The target is a bacterial polymerase beta nucleotidyltransferase domain-containing protein.

Target sequence: MTCKLSINEKNMIKKRIKDILSSEEEVQKIVVFGSFLESDMPNDIDIAVFQNSSNDYLPLSMKYRRLLRGLLPTIPYDIVPIHFYAKGSFLEHIKTGDIIFER

Starting antibody Fv, with heavy (HC) and light (LC) chains each numbered sequentially: VH: QVQLVQSGAEVKKPGASVKVSCKGSGYTFTDYFMHWVRQAPGQRLEWIGEIFPSDSDTKYNQKFKGRVTLTVDISASTAYMELSSLRSEDTAVYYCARDMEIGNYWVFGVIWGQGTLVTVSS VL: DVVMTQSPLSLPVTPGEPASISCRSSQSLLEGLVVYLLNWYLQKPGQSPQLLIYGVSNRLSGVPDRFSGSGSGTDFTLKISRVEAEDVGVYYCMQDTEDPATFGQGTKVEIK

Structure prediction before any mutation:
Amino acid sequence: MTCKLSINEKNMIKKRIKDILSSEEEVQKIVVFGSFLESDMPNDIDIAVFQNSSNDYLPLSMKYRRLLRGLLPTIPYDIVPIHFYAKGSFLEHIKTGDIIFER
Amino acid sequence: QVQLVQSGAEVKKPGASVKVSCKGSGYTFTDYFMHWVRQAPGQRLEWIGEIFPSDSDTKYNQKFKGRVTLTVDISASTAYMELSSLRSEDTAVYYCARDMEIGNYWVFGVIWGQGTLVTVSS
Amino acid sequence: DVVMTQSPLSLPVTPGEPASISCRSSQSLLEGLVVYLLNWYLQKPGQSPQLLIYGVSNRLSGVPDRFSGSGSGTDFTLKISRVEAEDVGVYYCMQDTEDPATFGQGTKVEIK
């Protein structure tokens, strides 16, 4: 379920995520975090999507997963929509992430 | 259990509009994109557009440039496709179709409606 | 738009024999690690299309293992190892990698 990723391959993946999701009007900031940043053989990719819509978490998660369909089918990824004003311990994981898009 | 049921066949004159409905059941309507596809007689399948019911976010094939409008009625779990300024070339079977998530894929067209024949003739 | 070209457009087969359908895209469907969103559908007479293969080579649950998909770049293939009477209909390839999603012309598979 894991594959080896070069720095160039990771940059291509980040660019694709940015290009696809930043076209959505509600999306304000995108952060990649977790093992994808730390390993050349990541087990998953975690994507935080800061957004300002009034939609619920699950529909937004489903929407963004659908928009990124087929990007990395061999690696599980977790797309976490976050309301722009959200607070909580989860945000600590995101602080060390790579900001790939911000309006 | 998951079903997409479409409205019945329509006969229209050139210049008119048609509105085809697609009622989803057996799933949470707001969680999945709904797609529209048509097939003219003897022609290939042609993607028209998609809508995300939760926020009515839409994307259209530019070929239909301003003639198509996709909408939803969440309370009725129903998607609609309206095509205006009809021409004889718009005679086709129109399908609604839904994605399914399989592993890390979102796969187009696992679930299809039965199709709605729209005939445009003078 | 990405043009999908199928060959042959008509494929008469004898039951029990293999069949092979080719699909070519007008531009590469792979860039870096982005995988091909290349699907195969069967439309039986009088029915809606039904998905067989997604992502080049993945069989949908319930699809017989006599169906297999392969390919890369611009060239893709659907194979049926032993054609059965229930396999008749029109087969379409489809790409969903580039907007708009586009289908091939169809390959009509018929017995004889």

All structures and outcomes here are computed predictions that have not been checked by measurement.

## Candidate 1: HC D99W

With HC D99W, computed binding goes down sharply from the starting design, which remains the baseline. The aspartate forms a salt bridge with target R66, whereas the mutant cannot be placed reliably on the target. Losing the charge and adding a bulky ring probably both hurt.

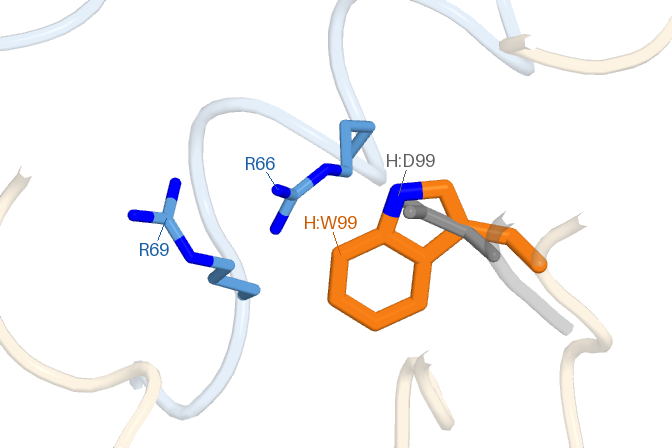
HC D99W near target R66 and R69, with the old side chain gray, the new one orange and target residues blue. Each close-up shows one of several predicted models, with close polar atoms joined by dashes; the discussion ignores those that don't recur across predictions.

## Candidate 2: HC D55Q/W106A

HC D55Q/W106A is predicted to be very damaging. In the baseline, HC D55 pairs with target K63, and HC W106 lies against target M62, R65, R66 and R69. Removing both a charge and a broad packing surface leaves no dependable model of the complex, and their effects cannot be separated.

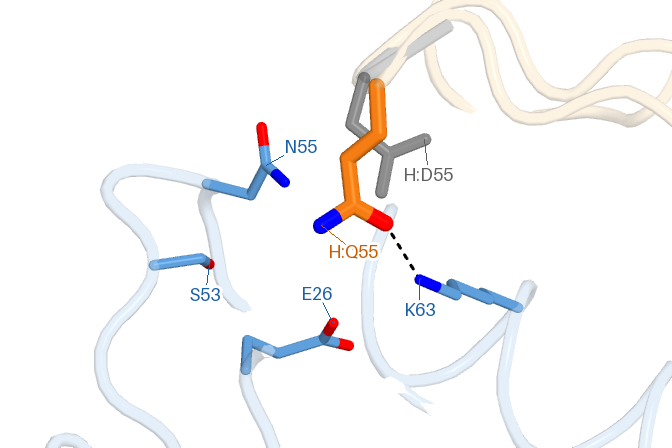
HC D55Q with target E26, S53, N55 and K63.

## Candidate 3: HC D31R/Y32F/D55S and LC G32A

Combining HC D31R/Y32F/D55S with LC G32A sends computed binding down. HC D31 and LC G32 originally only graze the target, while HC Y32 rests on target M62. The mutant's placement is uncertain, so removal of the HC D55 salt bridge to target K63 is just one possible cause.

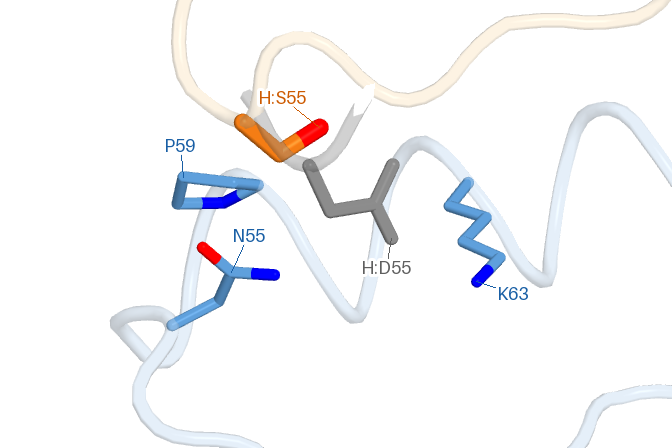
HC D55S beside target N55, P59 and K63.

## Candidate 4: HC F52M

Computed binding falls steeply with HC F52M. The phenylalanine sits against target P59 and K63, and with methionine no convincing complex emerges. Both side chains are hydrophobic, which suggests that the flat, rigid shape of the ring matters.

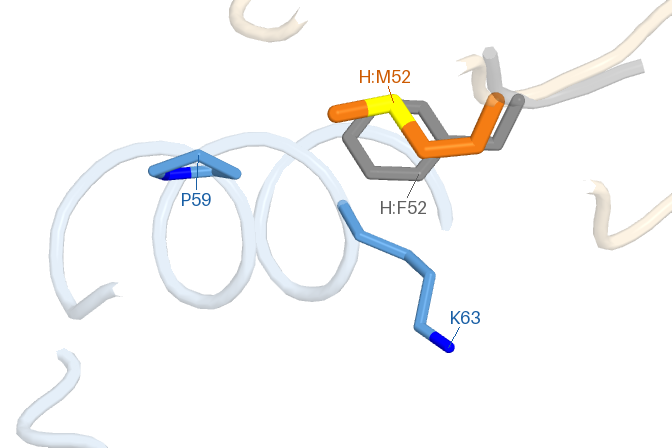
HC F52M with target P59 and K63.

## Candidate 5: HC F33D

HC F33D is predicted to be severely damaging. The original ring contacts target K63 and R66, while the mutant has no trustworthy bound position. An acid might seem suited to these basic residues, but their long hydrocarbon stems probably favor a packing partner here.

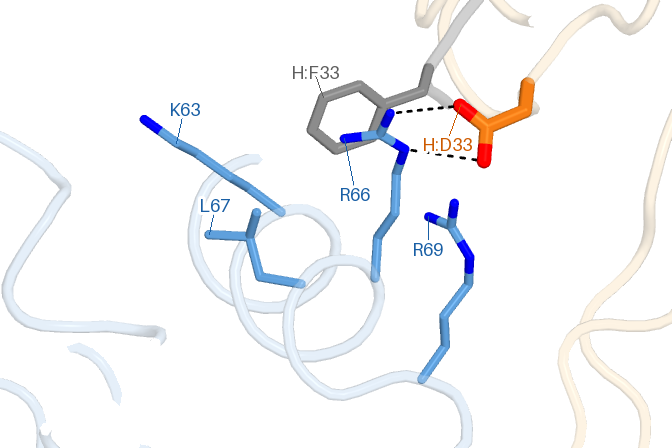
HC F33D near target K63, R66, L67 and R69.

## Candidate 6: HC Y105Q and LC T97N

With HC Y105Q and LC T97N, computed binding goes up, and both enter the baseline. The tyrosine only brushes target P73, and neither new residue holds a lasting contact. HC N104 even loses its hydrogen bond to the target P73 backbone, so the contacts do not explain the gain.

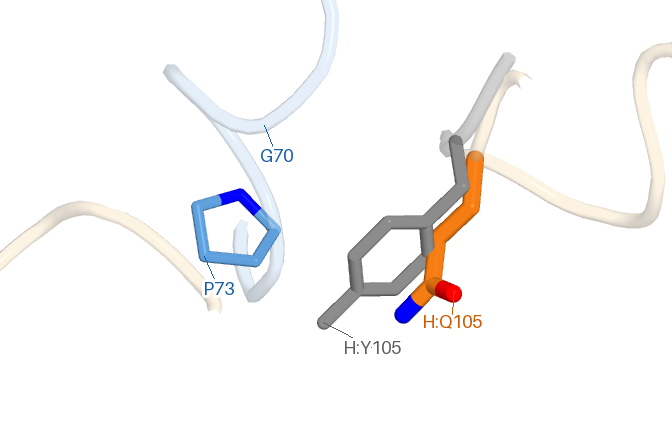
HC Y105Q beside target G70 and P73.

## Candidate 7: HC S54Y

HC S54Y is predicted to be damaging. Serine hardly reaches target N55 and P59, whereas tyrosine lies against both and hydrogen-bonds to target D56. LC E98 also gains a salt bridge with target R16, but HC Y32 loses its packing against target M62. The larger ring may shift the fit at a cost that outweighs the added contacts.

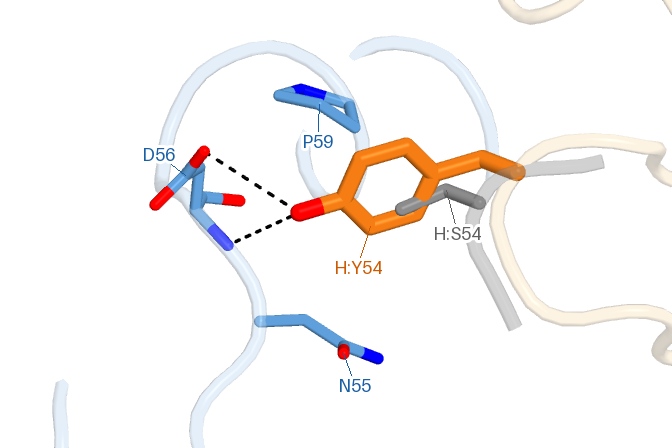
HC S54Y with target N55, D56 and P59.

## Candidate 8: HC W106F

HC W106F is predicted to be advantageous and joins the baseline. Both rings contact target M62, R65, R66 and R69 from the third HC binding loop. The smaller one may fit more comfortably, though the unchanged partners leave the reason open.

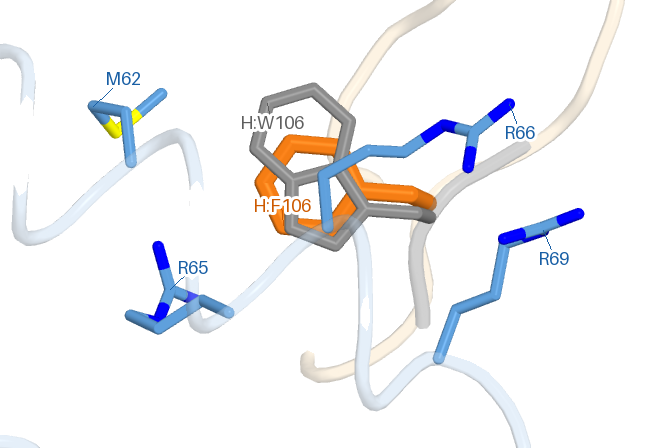
HC W106F among target M62, R65, R66 and R69.

## Candidate 9: HC D31E/E50Y/F52P/D99Y

HC D31E/E50Y/F52P/D99Y drives computed binding far down. The salt bridges from HC E50 and D99 to target R66 disappear, as does the hydrogen bond from HC H35, although HC Y50 touches that arginine and LC D96 now pairs with it. HC P52 gives up target P59 and K63, and HC E31 only skims target L58 and M62. Dismantling the network around target R66 probably contributes.

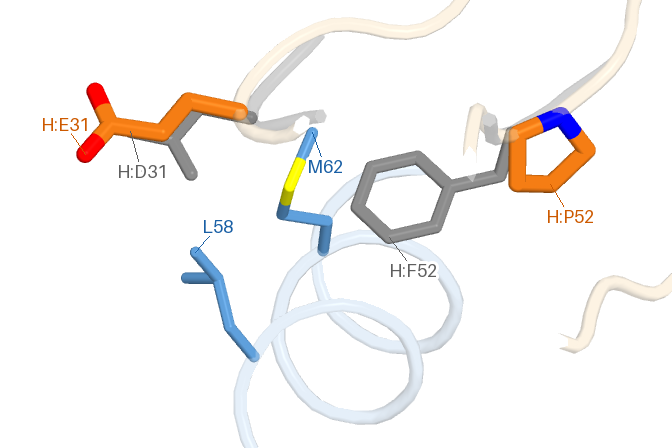
HC D31E/F52P near target L58 and M62, with the old binder overlaid on the new pose.

## Candidate 10: LC V35S

LC V35S is predicted to be tolerated, with little change, so the baseline keeps valine. Both residues contact target P73 and make a backbone-to-backbone hydrogen bond with target G70. Serine trades packing against that glycine for another hydrogen bond to it, and HC Q105 adds one too. These changes appear to balance.

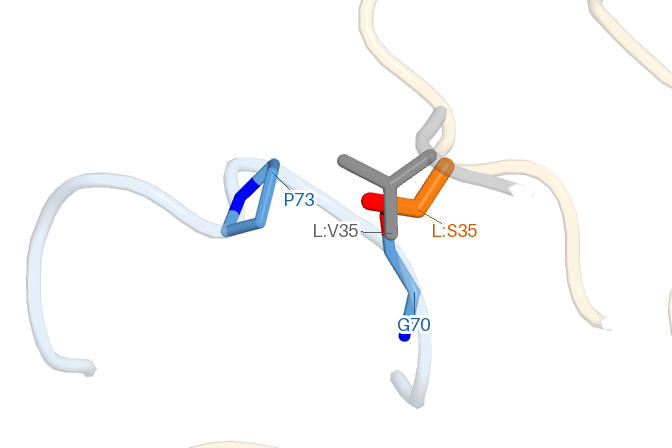
LC V35S with target G70 and P73.

## Candidate 11: LC N97D

Computed binding drops sharply with LC N97D. Neither residue holds a contact with the target, yet HC S54 loses its packing against target P59, and HC F106 against target R69. Another acid in the already acidic third LC binding loop may disturb the interface indirectly.

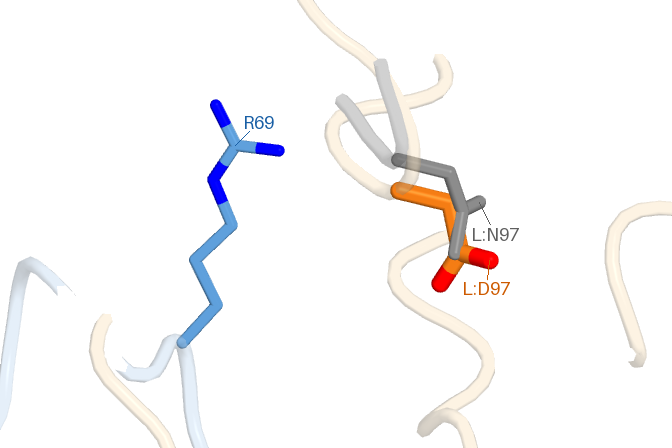
LC N97D and target R69.

## Candidate 12: HC F106W and LC V35P

Together, HC F106W and LC V35P are predicted to be damaging. Tryptophan keeps the same partners but reverses an earlier gain. Proline nestles against target G70, L71 and P73 but lacks an amide hydrogen, and the backbone bond to target G70 is lost. Either mutation could contribute, despite new polar contacts elsewhere.

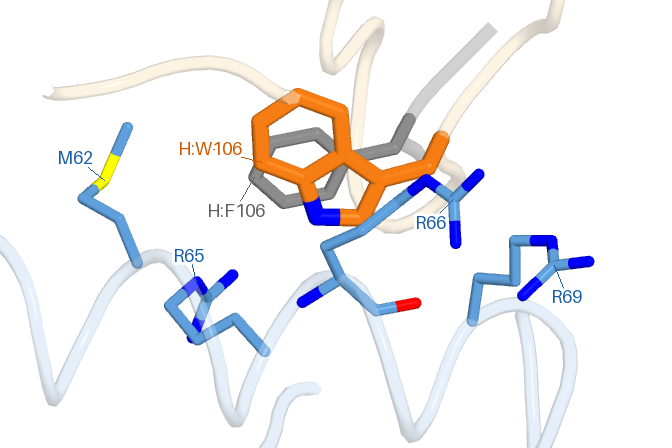
HC F106W among target M62, R65, R66 and R69.

## Candidate 13: HC D57N

HC D57N leaves computed binding about level and is not carried forward. Aspartate pairs with target K63 but sits near the like charge of target E24. Asparagine gives up the lysine and hydrogen-bonds to the glutamate, so relief from repulsion plausibly offsets the lost salt bridge.

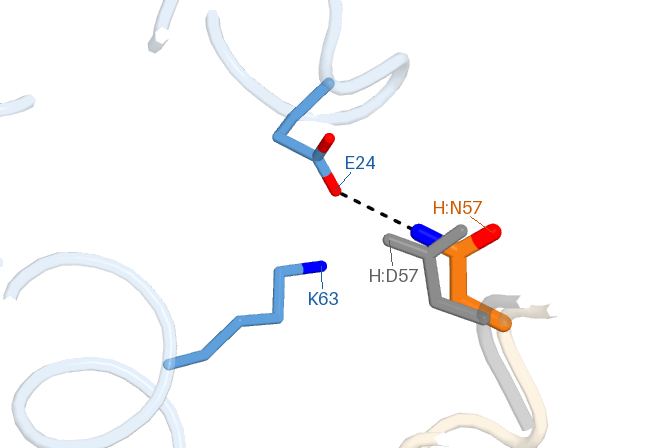
HC D57N with target E24 and K63.

## Candidate 14: LC L33V

Computed binding goes up with LC L33V, which becomes part of the baseline. Leucine rests against target E9, I13 and L72. Valine keeps the first two, contacts target L71 and forms a backbone-to-backbone hydrogen bond with target L72, perhaps because a shorter side chain lets the loop approach. Elsewhere, HC Q105 bonds to the target G70 backbone and HC F106 loses target R69.

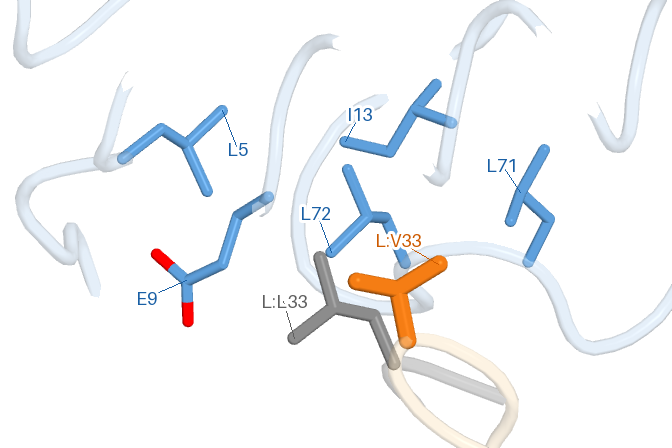
LC L33V with target L5, E9, I13, L71 and L72.

## Candidate 15: HC F52Q and LC V35S

Pairing HC F52Q with LC V35S brings computed binding down. Glutamine replaces ring packing against target P59 and K63 with a hydrogen bond to the P59 backbone, and HC D31 and Y32 lose their packing against target M62. Serine bonds to target G70 as before. Since it is tolerated alone on an earlier baseline, the missing ring is the likelier cause.

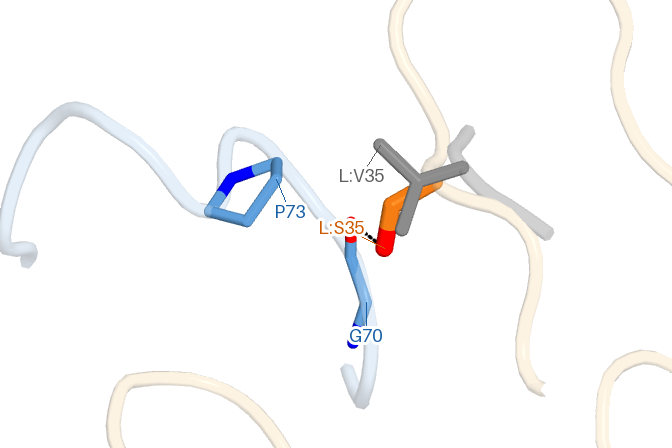
LC V35S beside target G70 and P73.

## Candidate 16: HC D55L

HC D55L is predicted to be highly damaging. Leucine contacts target N55, P59 and K63 and avoids repulsion from target E26, but forfeits the salt bridge to K63. Packing by HC D31, Y32 and F33 is also disrupted. The charge seems more important here than at HC position 57.

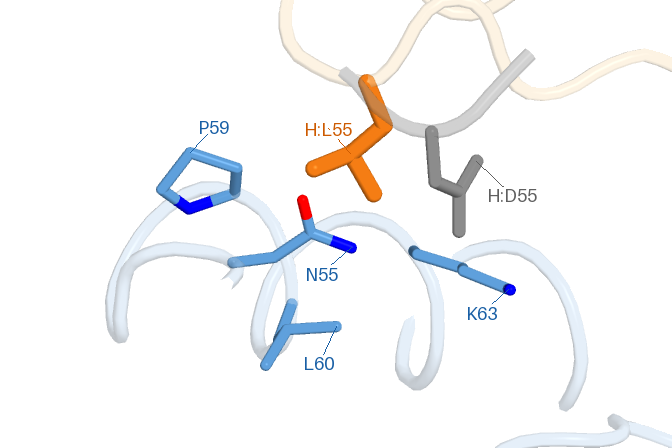
HC D55L near target N55, P59, L60 and K63.

## Candidate 17: HC N104D/F106Y

With HC N104D/F106Y, computed binding goes far down. HC position 104 still touches target P76, but the tyrosine leaves target M62 and R65, contacts R69 and hydrogen-bonds to R66. HC H35 loses its own bond to target R66. The hydroxyl or the added charge may rearrange this region in a way that new LC salt bridges cannot repay.

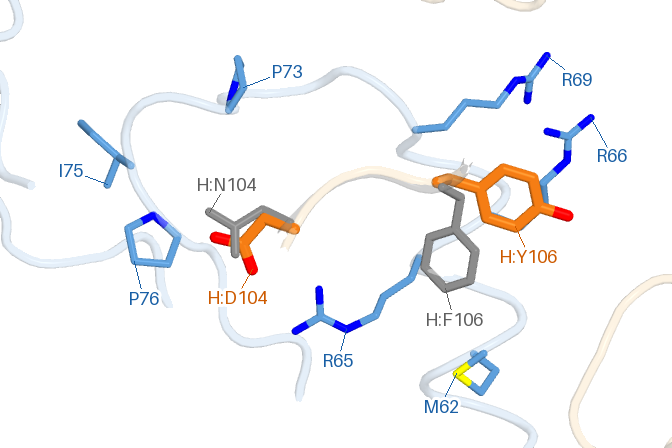
HC N104D/F106Y with target residues including M62, R65, R66, R69 and P76.

## Candidate 18: HC D31L/Y32F/M100E/E101L

HC D31L/Y32F/M100E/E101L is predicted to be advantageous and is kept. Where HC D31 rests only on target M62, leucine also covers target L58 and P59. HC F32 retains target M62, and HC position 100 still holds no contact. HC L101 lies against target R65 in place of a salt bridge. Better hydrophobic coverage is a plausible explanation, though no mutation is tested alone.

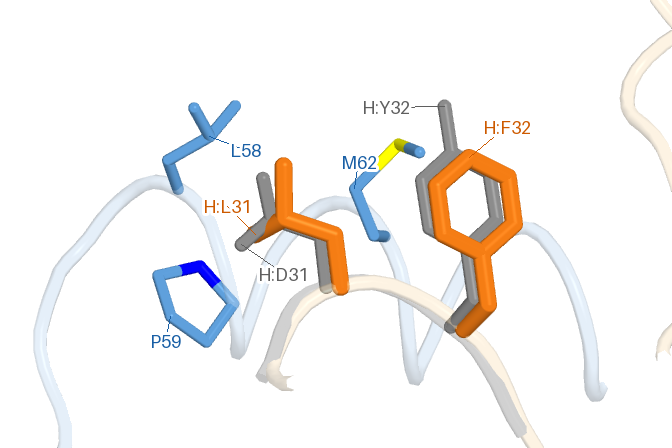
HC D31L/Y32F with target L58, P59 and M62.

## The resulting design

Candidate 18 is the best overall, with computed binding far above the start. It carries HC D31L/Y32F/M100E/E101L/Y105Q/W106F and LC L33V/T97N.

Final sequence: VH: QVQLVQSGAEVKKPGASVKVSCKGSGYTFTLFFMHWVRQAPGQRLEWIGEIFPSDSDTKYNQKFKGRVTLTVDISASTAYMELSSLRSEDTAVYYCARDELIGNQFVFGVIWGQGTLVTVSS VL: DVVMTQSPLSLPVTPGEPASISCRSSQSLLEGVVVYLLNWYLQKPGQSPQLLIYGVSNRLSGVPDRFSGSGSGTDFTLKISRVEAEDVGVYYCMQDNEDPATFGQGTKVEIK

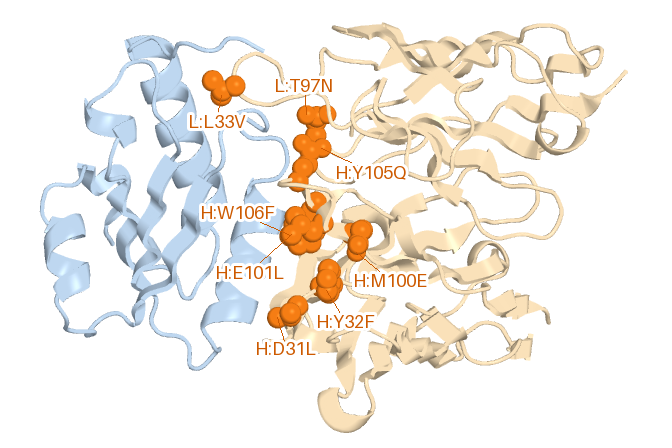
The final complex, with the target pale blue, the binder pale orange and side chains that differ from the start as orange spheres.

## What this target wants

The predictions favor acids and aromatic rings around the target's basic helix. HC E50 and D99, assisted by HC H35, hold target R66, while HC D55 pairs with target K63. Phenylalanines at HC 33, 52 and 106 supply the packing. Hydrophobic residues at HC 31, 32 and 101 appear to suit target L58, P59, M62 and R65, though the evidence is for a combined change.

On the LC, the predictions favor valine at 33 and either valine or serine at 35, with backbone hydrogen bonds to target L72 and G70, respectively. LC D96 retains its salt bridge to target R69.

The predictions argue against removing the acids at HC 55 or 99, replacing the rings at HC 33 or 52, putting tyrosine at HC 54, or adding an acid at LC 97. By contrast, the charge at HC 57, close to a target acid, appears dispensable.